Substitutions in a nanobody designed against an ArsR-type domain

The target is an HTH arsR-type domain-containing protein from Verrucomicrobiota.

Target sequence: MSQKQSPAALEKIARSFRALSEPTRLMLLQELKAGPMSVNELVEISGLSQANISKQLAVLRDEGFLDREQRGTAAIYSIGDPMVMELCKLMCEGMNRRAKERAIHFSI

Starting nanobody, numbered sequentially along its chain: EVQLVESGGGLVQTGDSLRLSCAASGSGAGRGINAWFRQAPGKQRELVARVRSGLPPEYADFAKVRFTISRDTAKQTVYLQMSSLRPEDTAVYYCAVRLLGQEYWGQGTQVTVSS

All structures and binding effects here are model predictions, so experiments might show something different.

1. In the binder's CDR1, Arg31 hydrogen-bonds to the backbone of target Glu44. True or false: with Arg31Val, the binder no longer binds as well as the starting design? True, it is predicted to bind far less well. The variant has no reliable docked position. Valine's side chain cannot donate a hydrogen bond, and arginine's reach and positive charge probably suit this acidic patch.

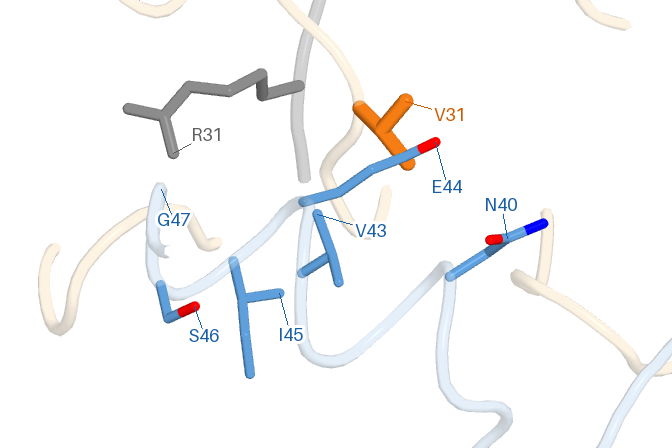
Arg31Val laid onto the earlier pose near target Glu44 and Ile45, with the old side chain gray, the new one orange and target residues blue. Only one of the repeated predictions is pictured each time, with dashes for its possible hydrogen bonds; a bond that most other predictions lack is treated as absent in the text.

2. Leu100 in CDR3 rests against target Met27, Glu31 and Ser46, and shares a backbone hydrogen bond with target Ile45. Would the Leu100Val variant outcompete the starting design? Yes, by the prediction it would. Valine keeps all these contacts and adds packing against Ile45, although binder Ile33 loses its contact with target Glu41. A compact, branched side chain seems to fit this helical surface more closely. This variant becomes the working design.

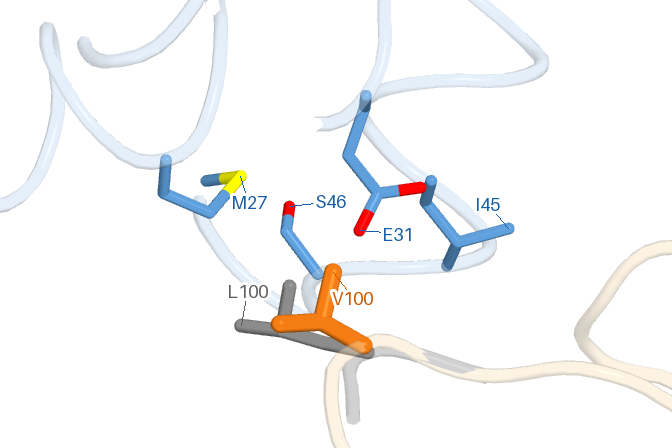
Leu100Val with target Met27, Glu31, Ile45 and Ser46.

3. Ile33 in CDR1 lies against target Ile45. So if we introduce Ile33Val, does binding go down? Yes, predicted binding drops. Valine only grazes target Met37 and Ile45. It is one carbon smaller than isoleucine, and that carbon is probably needed to close the gap between the two hydrophobic surfaces. Ile33 stays.

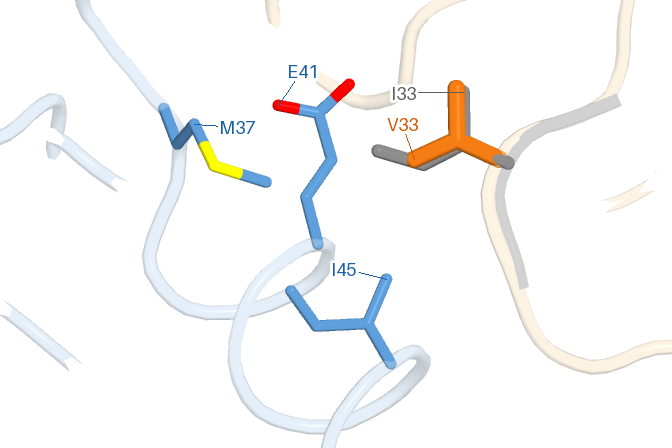
Ile33Val with target Met37, Glu41 and Ile45.

4. Leu55 in CDR2 sits against Arg71 and Ile76 on the target's strands. Is there any binding penalty from Leu55Arg? Yes, the predicted penalty is large. The complex can no longer be modelled with confidence. A likely reason is that the substitution puts a positive charge beside the target's own arginine while taking a hydrophobic partner away from Ile76. Leu55 is kept.

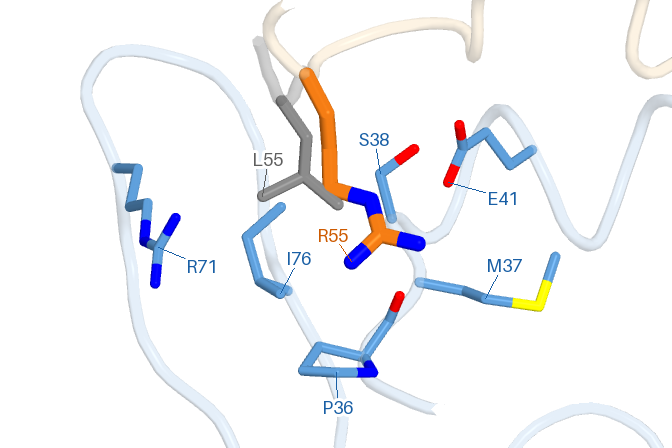
Leu55Arg laid onto the earlier pose near target Arg71 and Ile76.

5. Arg52 in CDR2 forms a salt bridge with target Glu41 and a hydrogen bond to the backbone of target Pro36. Hypothetically, would Arg52Lys make the binder worse or better? Much worse, according to the model. Lysine preserves the salt bridge but loses the bond to Pro36. New packing appears elsewhere, pairing binder Arg31, Ile33 and Ser53 with target Gly47, Glu41 and Asn40 respectively, yet it does not compensate. Charge alone seems insufficient, since arginine's broad guanidinium group can also serve a second partner.

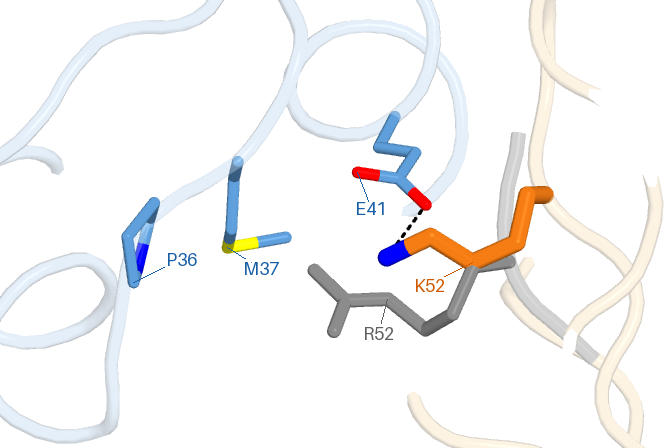
Arg52Lys with target Pro36, Met37 and Glu41.

6. The working design therefore still has Arg52 linking target Pro36 and Glu41. True or false: with Arg52His, the binder no longer binds as well as the working design? True, its computed binding is far weaker. Histidine lies against Glu41 and hydrogen-bonds to it, but both the salt bridge and the Pro36 bond are gone. Being shorter and mostly uncharged, it probably cannot do either of arginine's jobs.

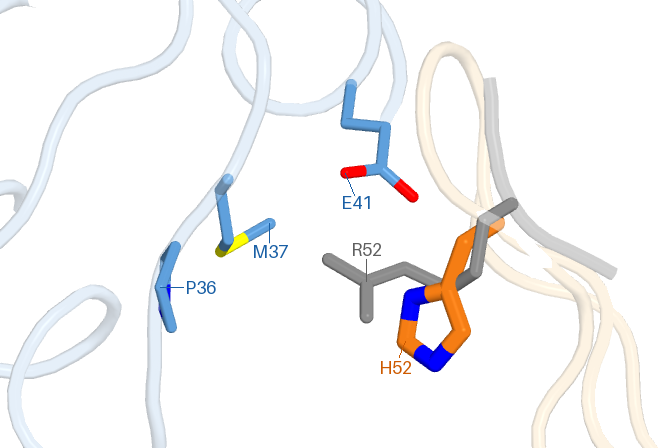
Arg52His with target Pro36, Met37 and Glu41.

7. Gly32 in CDR1 makes only glancing contact with target Glu44 and Ile45. Would the Gly32His variant outcompete the working design? No, it is expected to lose by a wide margin. No dependable binding arrangement emerges. Glycine may let the loop approach the target helix closely, or adopt a bend that other residues resist, and a ring could spoil either. Gly32 remains.

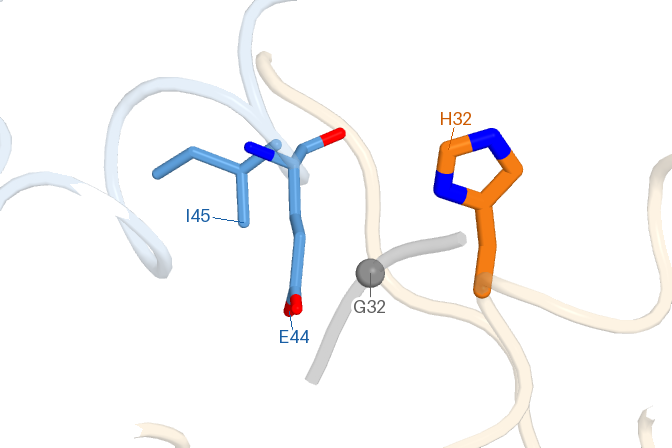
Gly32His with target Glu44 and Ile45.

8. Ser53 in CDR2 hydrogen-bonds through its backbone to target Ser38 and Glu41, and also bonds to target Asn40. So if we introduce Ser53Asp, does binding go down? Yes, it falls sharply in the prediction. The model cannot place this variant securely. Aspartate brings a negative charge close to target Glu41 and Glu44, which plausibly disrupts a network that small, neutral serine fits into. Ser53 is retained.

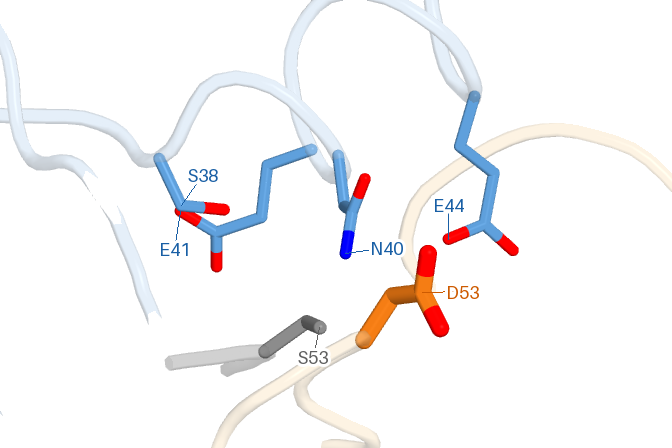
Ser53Asp with target Ser38, Asn40, Glu41 and Glu44.

9. Arg98 in CDR3 forms a salt bridge with target Glu31. Is there any binding penalty from Arg98Gln? Yes, a heavy one is predicted. How the variant would sit on the target becomes uncertain. Glutamine is polar but shorter and neutral, so the result suggests that the charge pair helps anchor CDR3. Arg98 stays.

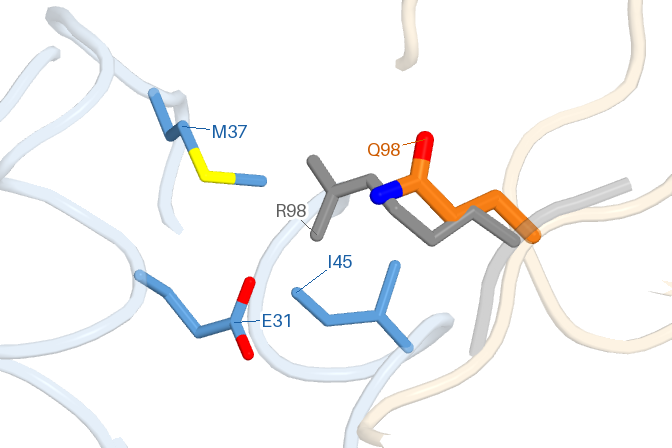
Arg98Gln with target Glu31, Met37 and Ile45.

10. Binder Val100 nestles among target Met27, Glu31, Ile45 and Ser46, with a backbone bond to Ile45. Hypothetically, would Val100His make the binder worse or better? Far worse, as modelled. Histidine leaves valine's packing partners for target Gly47 and makes backbone bonds with target Glu44 and Ile45. Binder Ile33 gains contact with target Glu41, and binder Gly101 bonds to the Ile45 backbone. However, binder Arg31 and framework Arg71 lose their bonds to Glu44, and binder Leu99 comes off Ile45. The ring apparently fits valine's site poorly and shifts the binder, so Val100 stays.

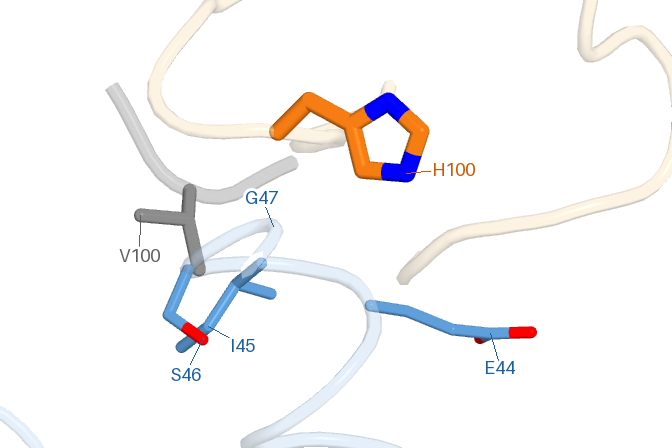
Val100His, with the old binder laid onto the new pose, near target Glu44, Ile45, Ser46 and Gly47.

11. Val51 in CDR2 only brushes target Glu41. True or false: with Val51Tyr, the binder no longer binds as well as the working design? False, it is now predicted to bind better. Tyrosine has just as little contact with Glu41, but the backbone of binder Gly32 gains a hydrogen bond to target Glu44. The tyrosine's own target contacts do not explain the gain, though it may help position the neighbouring loops. Tyr51 joins Val100 in the working design.

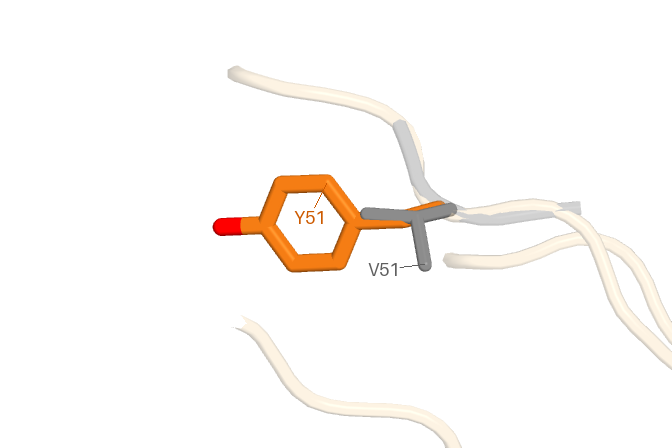
Val51Tyr, with no target residue close enough to be drawn.

12. With Tyr51 in place, binder Val100 still contacts target Met27, Glu31, Ile45 and Ser46. Would the Val100Met variant outcompete the working design? No, the model puts it far behind. Methionine keeps the backbone bond to Ile45 but, like histidine, packs against target Gly47 instead. Binder Ile33 and Gly101 gain the same contacts as in that trial, while binder Arg71 loses its salt bridge to target Glu44 and binder Leu99 leaves Ile45. Hydrophobicity seems not to be enough without a shape that stays in the site.

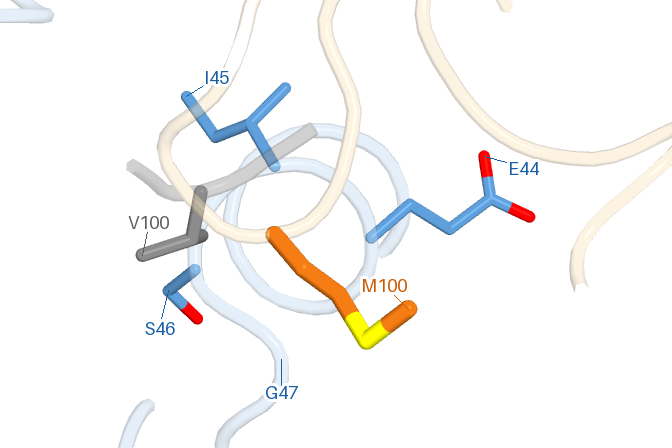
Val100Met, with the old binder laid onto the new pose, near target Glu44, Ile45, Ser46 and Gly47.

13. Binder Leu55 now leans on target Ile76. So if we introduce Leu55Gly, does binding go down? Yes, the computed drop is steep. Glycine makes no consistent target contact, and binder Ser53 loses its hydrogen bond to target Asn40. Together with the arginine trial, this suggests that leucine supplies useful hydrophobic contact and may steady CDR2 as well. Leu55 is kept.

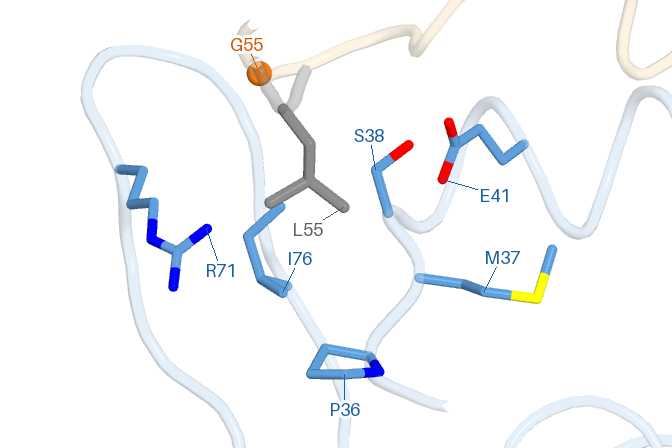
Leu55Gly with target Ser38, Arg71 and Ile76.

14. Binder Arg52 lies along target Glu41, pairs with its charge and bonds to the backbone of target Pro36. Is there any binding penalty from Arg52Phe? Yes, the expected penalty is severe. The prediction yields no trustworthy complex. Phenylalanine offers a flat surface but has neither a charge nor a side-chain hydrogen-bond donor, so it probably leaves both polar partners unsatisfied.

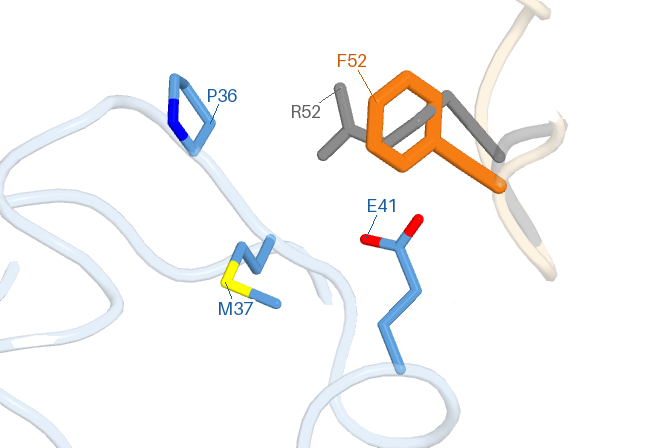
Arg52Phe laid onto the earlier pose near target Pro36, Met37 and Glu41.

15. Binder Arg52 thus keeps its hold on target Pro36 and Glu41. Hypothetically, would Arg52Glu make the binder worse or better? Much worse, by the prediction. Again the binder finds no well-defined position. Glutamate would be expected to repel Glu41, and it cannot donate a hydrogen bond to a backbone carbonyl. Every replacement tried here is consistent with a need for arginine's combination of charge, reach and multiple donors, and Arg52 stays.

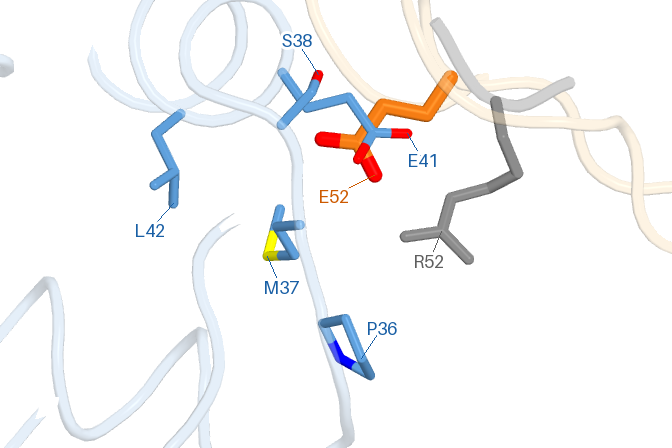
Arg52Glu laid onto the earlier pose near target Pro36, Ser38 and Glu41.

16. Binder Val100 continues to touch target Met27, Glu31, Ile45 and Ser46. True or false: with Val100Trp, the binder no longer binds as well as the working design? True, it is modelled to bind less well, though the loss is smaller than with histidine or methionine. Tryptophan keeps the Met27 and Ser46 packing and the Ile45 backbone bond, but no longer packs against Glu31 or Ile45. It adds a hydrogen bond to the Ser46 backbone, and binder Ser53 gains one to target Glu44. Staying partly in valine's site may soften the loss, so size alone is a poor guide. Val100 remains.

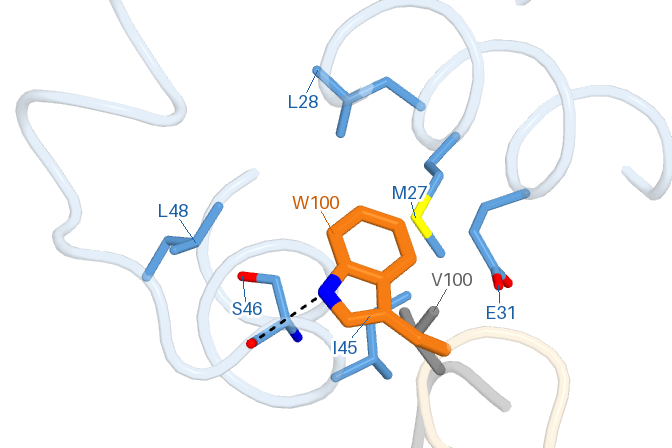
Val100Trp with target Met27, Glu31, Ile45 and Ser46.

17. Leu99 in CDR3 rests on target Ile45. Would the Leu99Gln variant outcompete the working design? Plausibly not, as the two look evenly matched in the prediction. Glutamine also packs against Ile45, perhaps using the nonpolar stem of its side chain, so this contact seems to tolerate a polar tip. With no gain, the working design keeps Leu99.

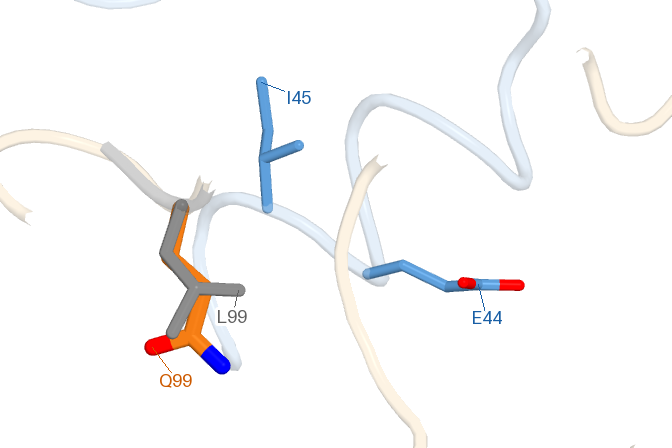
Leu99Gln with target Glu44 and Ile45.

18. Gly54 in CDR2 lightly touches target Ser38, Ala74 and Ile76. So if we introduce Gly54Thr, does binding go down? Yes, it is predicted to drop. Threonine hydrogen-bonds to Ser38, and binder Ser53 gains a bond to target Glu44. These added contacts do not explain the loss, but a branched residue may strain a turn that suits glycine. Gly54 stays.

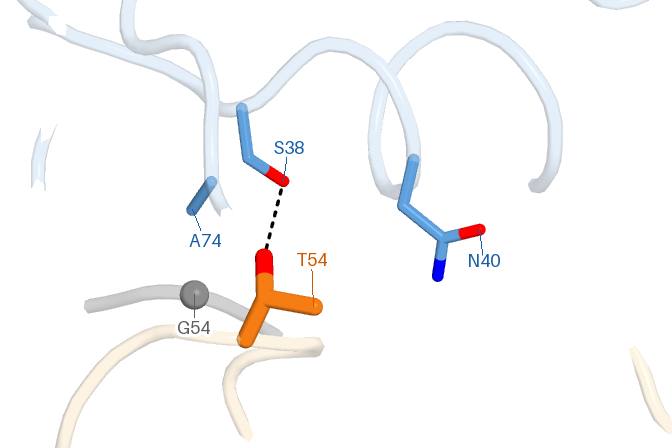
Gly54Thr with target Ser38, Asn40 and Ala74.

The best design overall is Val51Tyr + Leu100Val. It is predicted to bind far better than the starting nanobody, and its interface is modelled with confidence.

Final sequence: EVQLVESGGGLVQTGDSLRLSCAASGSGAGRGINAWFRQAPGKQRELVARYRSGLPPEYADFAKVRFTISRDTAKQTVYLQMSSLRPEDTAVYYCAVRLVGQEYWGQGTQVTVSS

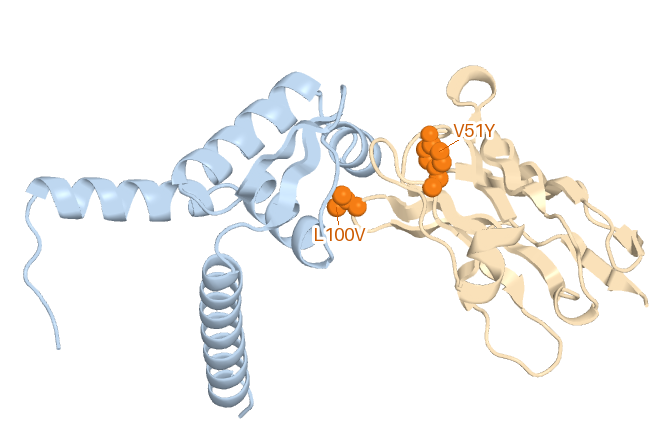
The final complex, with the target pale blue, the binder pale orange and the side chains that differ from the start as orange spheres.

Against this target, the predictions favor a binder that meets the acidic helices with arginines. Binder Arg52 pairs with target Glu41 while bonding to the Pro36 backbone, binder Arg98 pairs with target Glu31, and binder Arg31 bonds to the backbone of target Glu44. Framework Arg71 also pairs with Glu44, although no trial substitutes it.

They also favor closely fitted hydrophobic side chains: binder Ile33 against target Ile45, binder Val100 among target Met27, Glu31, Ile45 and Ser46, and binder Leu55 against target Ile76. Binder position 99 accepts leucine or glutamine, and tyrosine at 51 appears to help indirectly. Where the binder's loops run close to the target, small residues are preferred, with glycine at 32 and 54 and neutral serine at 53.

The predictions argue against negative charge near target Glu41, positive charge beside target Arg71, and trimming binder Ile33 or Leu55. They also disfavor replacing the tested arginines, even with lysine at 52, and exchanging Val100 for the larger side chains tried, even when new hydrogen bonds appear.